The site on this exo-alpha-sialidase from a Deltaproteobacteria bacterium posed a problem of mixed chemistry. Acidic loops lay beside exposed arginines, polar side chains and a few hydrophobic ones. A nanobody settling there had to cover the nonpolar surface while supplying partners for the charged and polar groups it shielded from water. All structures and binding effects described here were computed, not measured, and may be mistaken.

Target sequence: MLVSDDDGQQWRPVVSGLADPDVHQILPSARTKGLVVAACGEGVYRSLDRGEHWEKVTPSGARDFGSAVTEDGSGAVYLGIALGRPNTWLRRERADAAVFVSKDSGAHWVAAVEGLSGGVMATCPGIGGQGIFASTSEGDVLKIDSSGSRKIISGLPSISALAVGA

Starting nanobody: QVKLEESGGGLVQAGGSLRLSCAASGSLATPHYDGWFRQAPGKEREFVADIPRGRTHIYYADSVKGRFTIYRDNYKNTVYLQMNSLKPEDTAVYYCNAMHHGFQFPYWGQGTQVTVSS

Computed backbone of the complex, before any changes:
């Protein structure tokens, strides 16, 4: 199946069911009707119809390992991606991980932070509904928002889950 | 707790083949990734290959692509590394690992020696 988001100017394939069996995290959007985003082992996918049809929306570049996906209070989607896989990060091959943000449900991505040596393990929405927190396999926690990113915690064991209190 | 045990190492002439095995026992949790690493004398441990549960996204180090094949036997809970066209620079202790979902706390075997003579 091919679909167009621009009245026939560009066409892209979609499939029924998620094509990548190595699903790491799924985001059913609370802000955008029908949107589901999946971070997978070899790509990032979205559905605009609650999982009926899927299309690959991986950000441009060499990173295709999707590790985490979160929506902030504004509906912006944040995505943790990396080169290779966790086993390739354990030695001299770095994750070269990044957090990308999309304000259009995964149609276009902008890097919010790049060059992370550890993979992005978990993300959660930030306090106040803007931006996110992200944890890394090297024990860091970053705050990522419109003013940039900064490390707010370091020196922890690898962090696989995050939450903030209300 | 998962226990990993490697076997199949040994001495082989350059150009030869070996098959390594990594048998898992203990905890019944199925790991998300199974992998092989190696460490040559005086060098740091380096990645060789891994295989995810989905089986369609297998990774190899560039130095072994086309020569090594990783695969699983789910009934035996065993991952294998078929090593063909072996070179002296493949000489190392080979370690398997298993990594659960969430990318934390890989389990390691004790290693098996592979020696490739010229």
């Amino acid at each position: 199946m091919l679909v167009s988001d621009d009245d026939g100017q560009q066409w892209r394939p979609v499939v029924s069911g998620l094509a990548d069996p190595d699903v790491h995290q799924i985001l059913p959007s609370a802000r955008t009707k029908g949107l589901v985003v999946a971070a997978c082992g070899e790509g990032v996918y979205r559905s605009l119809d609650r999982g009926e049809h899927w299309e690959k929306v991986t950000p441009s570049g060499a990173r295709d390992f999707g590790s985490a996906v979160t929506e902030d209070g504004s509906g912006a989607v944040y995505l943790g991606i990396a080169l290779g896989r966790p086993n390739t990060w354990l030695r001299r091959e770095r994750a070269d991980a990044a957090v990308f943000v999309s304000k259009d449900s995964g149609a276009h991505w902008v890097a919010a932070v790049e060059g992370l040596s550890g993979g992005v393990m978990a993300t959660c929405p930030g306090i106040g509904g803007q931006g996110i927190f992200a944890s890394t396999s090297e024990g860091d926690v970053l705050k990522i928002d419109s003013s940039g990113s900064r490390k707010i915690i370091s020196g922890l064991p690898s962090i696989s889950a995050l939450a903030v209190g209300a | 707790q998962v226990k990993l045990e490697e076997s199949g190492g040994g001495l082989v002439q350059a150009g030869g083949s070996l098959r390594l095995s990594c048998a898992a026992s203990g905890s019944l949790a199925t790991p998300h990734y199974d992998g092989w690493f190696r460490q040559a004398p005086g060098k740091e441990r380096e990645f060789v290959a891994d295989i995810p549960r989905g089986r369609t996204h297998i990774y190899y180090a560039d130095s072994v692509k086309g020569r090594f094949t990783i695969y699983r036997d789910n009934y035996k809970n065993t991952v294998y590394l078929q090593m063909n066209s072996l070179k002296p620079e493949d000489t190392a202790v080979y370690y398997c690992n298993a990594m659960h979902h969430g990318f934390q706390f890989p389990y390691w075997g004790q290693g098996t020696q592979v020696t490739v003579s010229s």

Numbering runs sequentially along each chain rather than following an antibody scheme. At the start, the binder's CDR1 met target D22 and H24, its CDR2 gathered around target R85 and E42, and its CDR3 lay against target F65, P86 and M121. The framework reached target N87 and R91. Each round was compared with the parent, the best design up to that point.

## Round 1: R55→I

Binder R55, in CDR2, had no persistent contact with the target. With isoleucine there, predicted binding was much weaker, and the variant could not be placed reliably. The contacts did not explain this. Losing a positive charge near an acidic region, or disturbing the loop's shape, may have contributed.

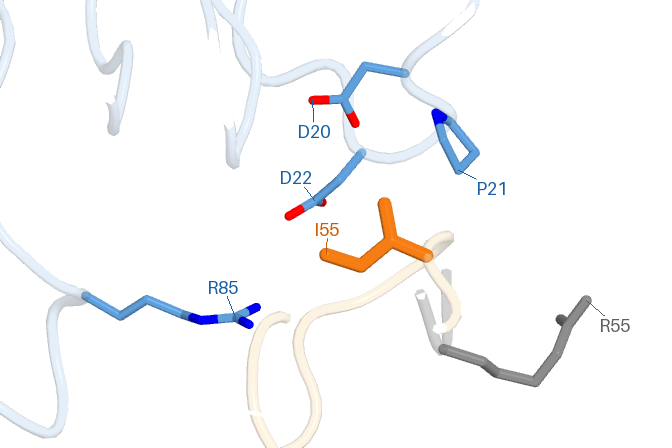
R55→I laid onto the parent's pose near target D20, D22 and R85, with the old side chain gray, the new one orange and target residues blue. These views use one predicted model apiece and draw its polar contacts as dashes; the text counts only contacts that most of the models share.

## Round 2: I58→Y + Q104→M

Binder I58 in CDR2 only grazed target R85, and Q104 in CDR3 brushed target M121, S158 and S160. The pair came out far behind in the prediction. No dependable pose emerged, so the loss could not be traced to a contact or to either mutation.

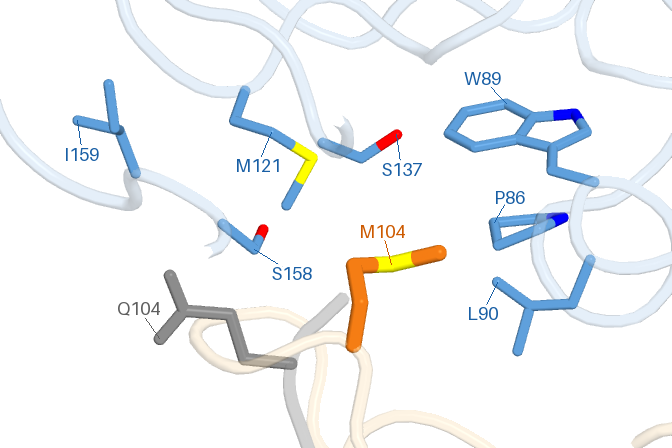
Q104→M with target P86, L90, M121 and S158.

## Round 3: Y59→R

In CDR2, binder Y59 rested against target G84 and R85. Arginine was predicted to impair binding, and the binder's placement became uncertain. The mutation probably cost a flat packing surface while bringing a positive charge close to the target's own arginine.

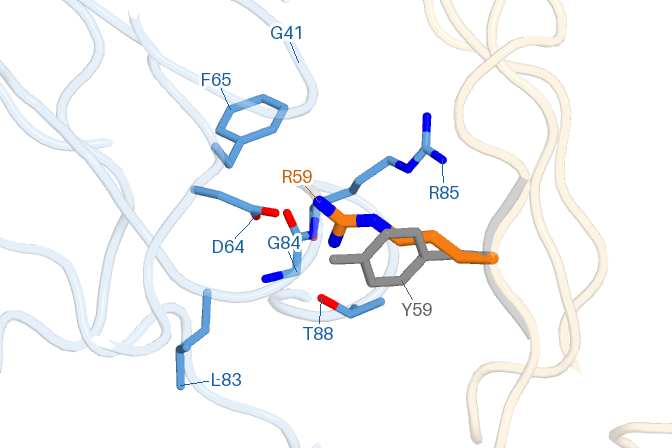
Y59→R laid onto the parent's pose beside target G84, R85 and T88.

## Round 4: F103→V

The ring of binder F103, in CDR3, covered target F65, P86 and M121. Valine left predicted binding about the same. It made no lasting contact itself, but binder Q104 now met target M121, F105 met target S158, and W108 met target L90. That new packing may have offset the missing ring. The parent was kept.

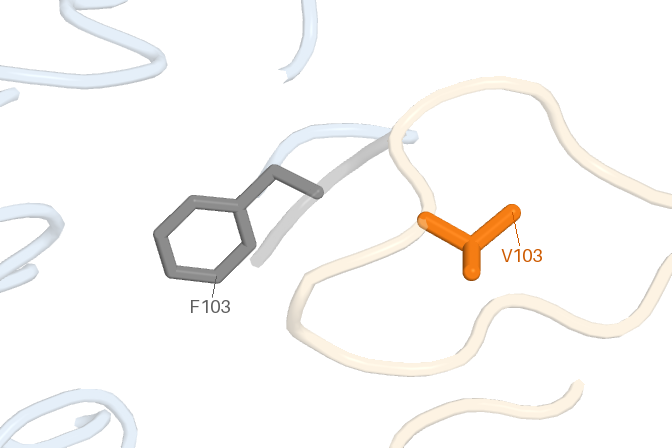
F103→V with the old binder laid onto the new pose and no target residue near enough to draw.

## Round 5: Y33→F + F103→M

Binder Y33, in CDR1, hydrogen-bonded to target D22 and H24 and lay against target F65 and R85, while F103 covered the hydrophobic patch. The modelled interaction got weaker, with no trustworthy pose. Since position 103 had tolerated valine, the lost tyrosine hydroxyl was the likelier cause, though it was not tested alone.

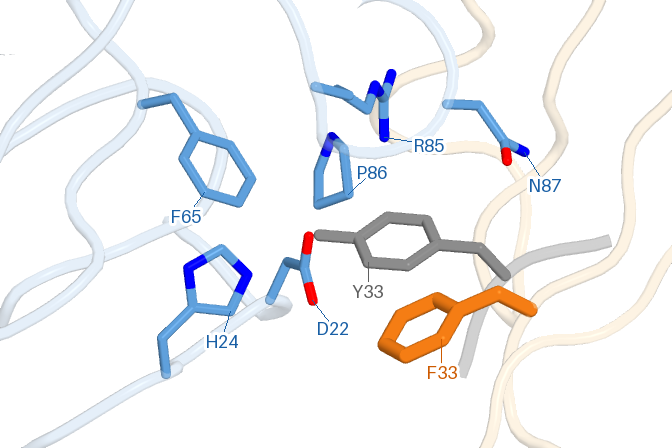
Y33→F laid onto the parent's pose among target D22, H24, F65 and R85.

## Round 6: H57→R + Q104→N

Binder H57 in CDR2 touched and hydrogen-bonded to target E42 and made a backbone hydrogen bond with target R85. Binder Q104 had only glancing contacts around target M121. Together the mutations came out ahead in the prediction, and both were carried forward.

R57 formed salt bridges with target E42 and D64 and backbone hydrogen bonds with E42 and R85, while N104 settled against target M121 and S160. A long, positively charged side chain plausibly suited those acids better than histidine, but the credit could not be divided between the mutations.

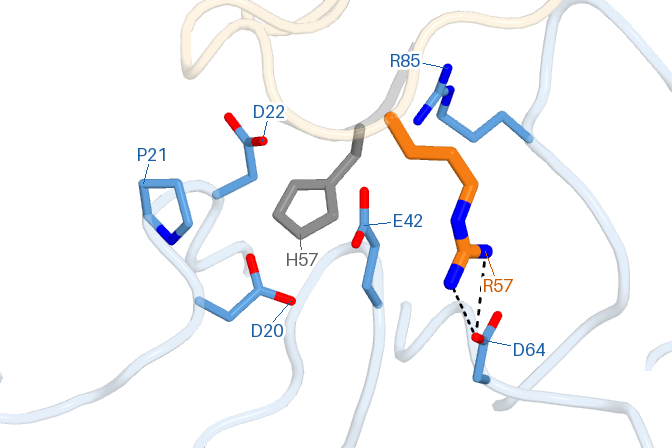
H57→R with target E42, D64 and R85.

## Round 7: N97→L

At the base of CDR3, binder N97 hydrogen-bonded to target N87. Leucine was far inferior by the score. It only skimmed target L90, and although binder P106 gained packing on L90, N104 lost its hold on target M121 and S160. Leucine is similar in size to asparagine but lacks its amide, so it probably left target N87 short of a polar partner.

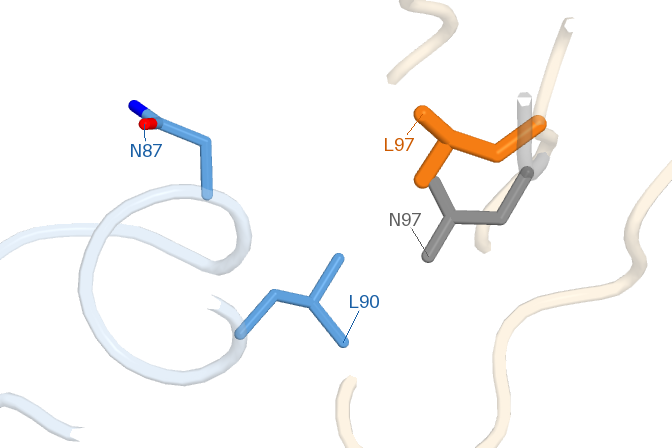
N97→L beside target N87 and L90.

## Round 8: F103→Y

In the current parent, binder F103 touched target H24 and S67 as well as F65, P86 and M121. Adding a hydroxyl made little difference to predicted binding, and the parent stayed. Y103 kept only a faint touch on target M121, suggesting that the packing at this position contributed less than its extent implied.

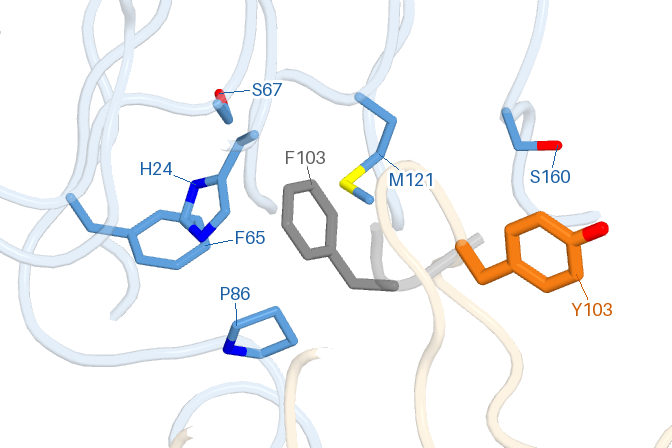
F103→Y with target H24, F65, P86 and M121.

## Round 9: F103→Q

Binder F103, on that same patch, was next replaced by a polar, flexible side chain. The variant came out level with the parent in the prediction and was not adopted. Q103 hardly reached target M121. Binder P31 picked up target D22 and V23, and N104 shifted from target M121 and S160 to S158. The loops seemed able to rearrange around quite different residues at 103.

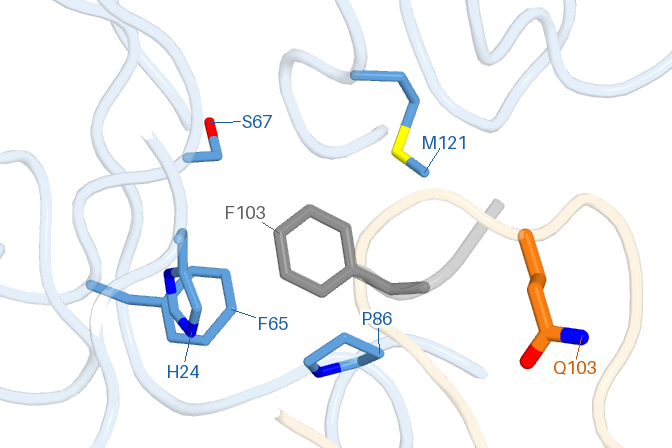
F103→Q with target H24, F65, P86 and M121.

## Round 10: M99→F

Binder M99, in CDR3, leaned on target P86. Phenylalanine was predicted to improve binding, and this variant became the parent. F99 covered both P86 and N87 of the target, and binder P31 gained packing on target D22, V23 and H24. A broad, rigid ring probably fitted this short helix better than flexible methionine, as aromatic rings often pack well against proline.

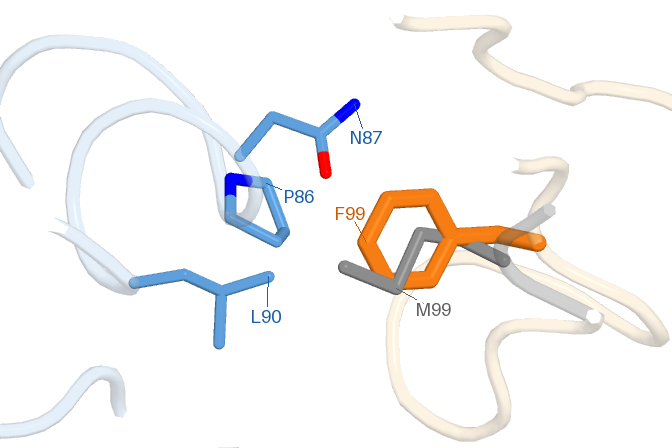
M99→F against target P86, N87 and L90.

## Round 11: Y33→N + P106→L

Binder Y33 now hydrogen-bonded to target H24 and packed against H24, F65 and R85, whereas P106 in CDR3 had no regular target contact. The modelled interaction got much weaker, and no convincing pose was found. Removing the tyrosine ring was an obvious suspect, but replacing a proline could also have altered CDR3.

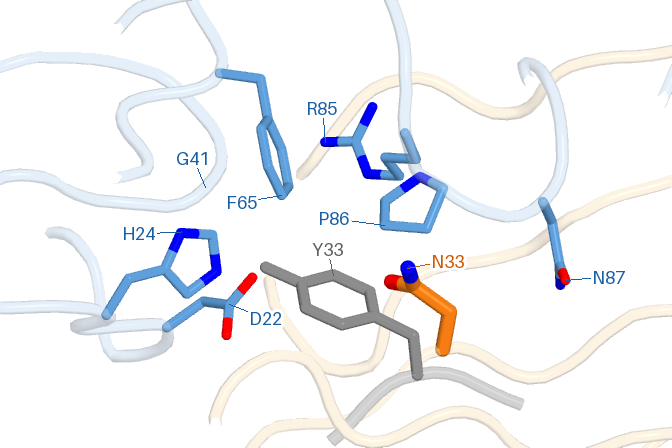
Y33→N among target D22, H24, F65 and R85.

## Round 12: Y59→H

Binder Y59 spanned target G84, R85 and T88 in this parent. Histidine came out behind in the prediction, and its smaller ring reached only R85. Binder P31 lost its packing too. Several contacts appeared, with binder H32 on target H24, R57 salt-bridged to target E42 and N104 hydrogen-bonded to the backbone of target I159, but they evidently did not compensate. Together with round 3, this suggested that the position needed tyrosine's broad, uncharged surface.

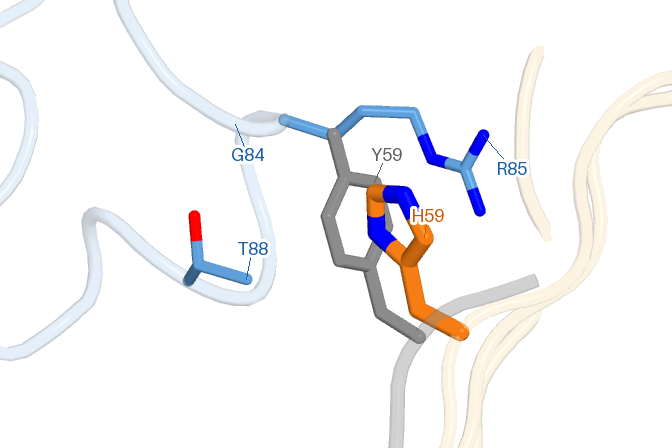
Y59→H with target G84, R85 and T88.

## Round 13: Y33→N + R55→I

This round paired a mutation at binder Y33, which lay among target H24, F65 and R85, with one at R55, which still lacked a stable contact. Predicted binding was much weaker, and the pose was unresolved. R55→I had already been damaging in an earlier parent, so the result said little about Y33→N itself.

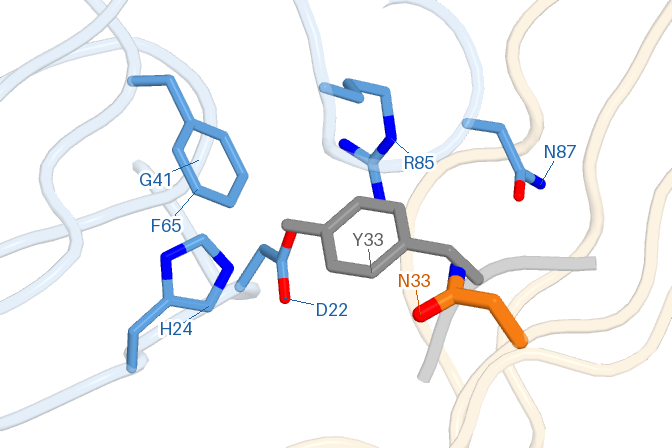
Y33→N with target H24, F65, R85 and N87.

## Round 14: Y33→N

Here binder Y33, with its hydrogen bond to target H24 and its packing on F65 and R85, was the only residue changed. The variant was far inferior by the score and had no reliable pose. This mutation alone was therefore enough for a loss like those in rounds 11 and 13. Asparagine can form hydrogen bonds, but it probably lacked the reach and surface to replace tyrosine.

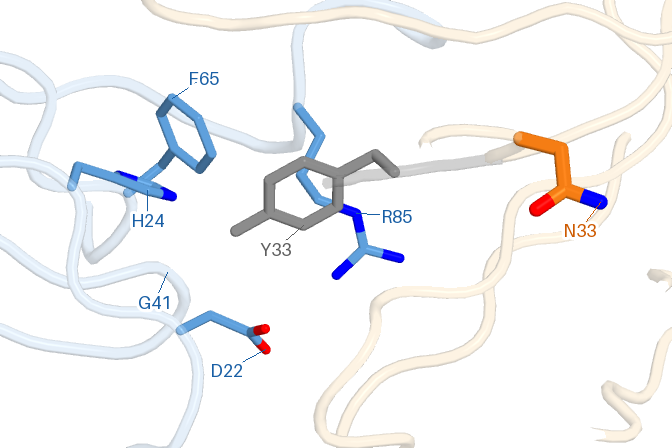
Y33→N laid onto the parent's pose near target D22, H24, F65 and R85.

## Round 15: H101→F

Binder H101 in CDR3 had touched target H24 at the start but had no consistent contact in this parent. With phenylalanine, the modelled interaction was essentially unchanged, and the parent was retained.

F101 lay against target H24, F65, S67 and M121. Binder H32 gained a hydrogen bond to the backbone of target V23, and D50 gained packing and a backbone hydrogen bond with target R85, while P31 lost its contacts. The new ring used much the same patch that F103 had covered, which may be why it added so little.

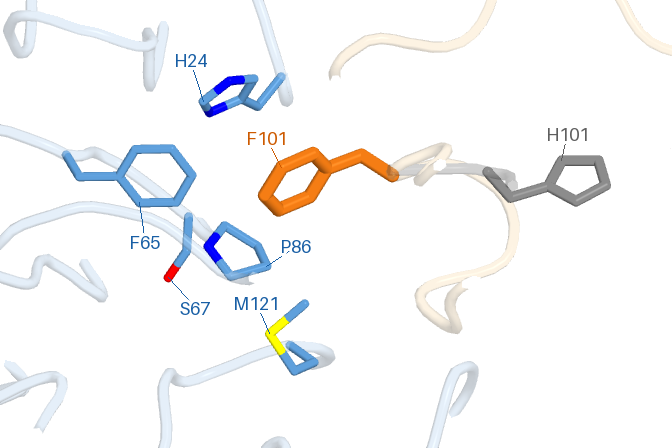
H101→F with the old binder laid onto the new pose, near target H24, F65, S67 and M121.

## Round 16: Y33→N + F105→G

The mutation at binder Y33, the neighbor of target H24, F65 and R85, was combined with one at F105, a CDR3 residue without steady target contact. The pair was predicted to impair binding. N33 only brushed target D22, H24 and R85, and G105 made no lasting contact. Binder P31 lost its packing, and R57 came close to the like charge of target R85. The loss was milder than with Y33→N alone, for reasons the contacts did not reveal.

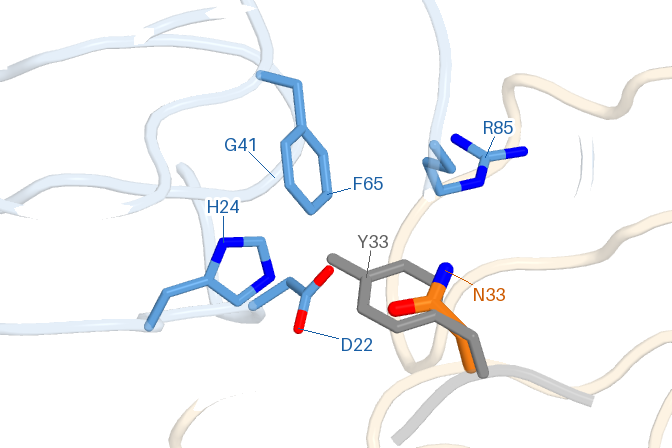
Y33→N with target D22, H24, F65 and R85.

## Round 17: G54→R

Binder G54, in CDR2, made a backbone hydrogen bond with target D22. With arginine, predicted binding was stronger, and the mutation was carried forward.

R54 lay along target D20 and formed a salt bridge with it. Binder R53, H32 and Y33 gained a salt bridge, a hydrogen bond and packing, respectively, with target D22, although P31 lost its contacts. The added positive charge probably complemented this acidic loop and helped neighboring residues engage it.

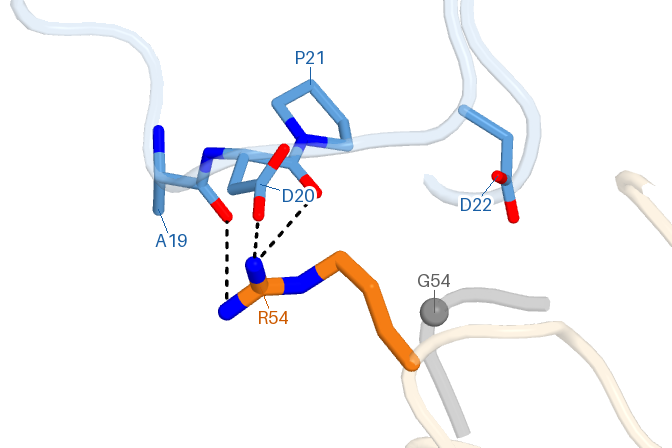
G54→R beside target D20, P21 and D22.

## Round 18: H32→Y + G102→A

Binder H32 in CDR1 hydrogen-bonded to target D22, while G102 in CDR3 had no sustained contact. This variant came out far behind in the prediction. Neither new residue held onto the target, and binder Y33 and F103 lost their packing on target D22 and H24, respectively. Tyrosine may have been too bulky to keep the hydrogen bond, or alanine may have restricted a turn in CDR3. The round did not separate these possibilities.

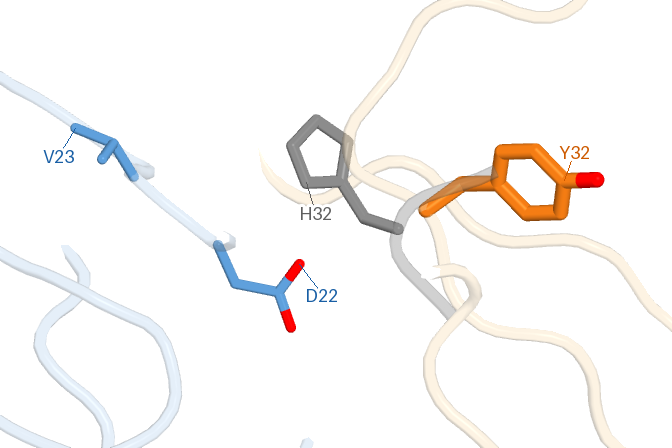
H32→Y near target D22 and V23.

## What this target wants from a binder

The best design came from round 17 and carried G54→R + H57→R + M99→F + Q104→N. Its predicted binding was much stronger than that of the starting nanobody, with moderate confidence in the modelled interface.

Final nanobody: QVKLEESGGGLVQAGGSLRLSCAASGSLATPHYDGWFRQAPGKEREFVADIPRRRTRIYYADSVKGRFTIYRDNYKNTVYLQMNSLKPEDTAVYYCNAFHHGFNFPYWGQGTQVTVSS

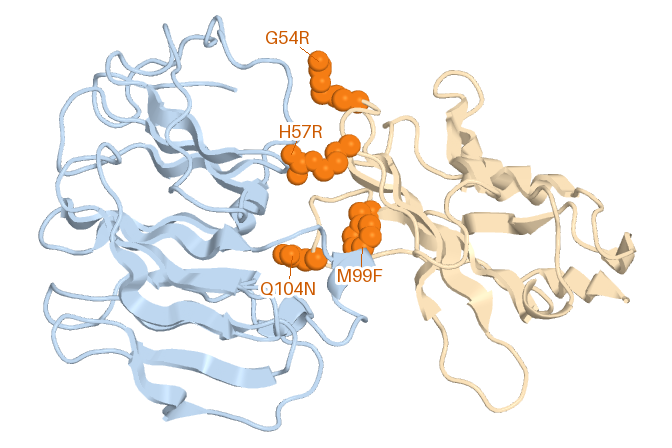
The final complex, with the target pale blue, the binder pale orange and the side chains that differ from the start as orange spheres.

The predictions favored long, positively charged side chains in CDR2 facing the target's acids. Binder R54 paired with target D20, R53 with D22, and R57 with D64, although R57 was only tested together with N104. Around target R85, they favored a different chemistry: binder D50 supplied the opposite charge, and tyrosines at 33 and 59 supplied broad rings, with Y33 also hydrogen-bonding to target H24. At target P86 and N87, they favored an aromatic ring at binder 99 and a polar amide at 97. Framework F37 and F47 packed there too but, like D50 and R53, were never varied.

The predictions argued against shrinking either tyrosine, putting a positive charge at 59, or placing leucine at 97 or isoleucine at 55, even though R55 showed no steady contact. Paired results also gave reason for caution with the hydroxyl of Y33, the H32 hydrogen bond to target D22, and G102. Binder positions 101 and 103, facing target F65 and M121, were the most forgiving, and the substitutions tried there singly neither helped nor hurt predicted binding appreciably.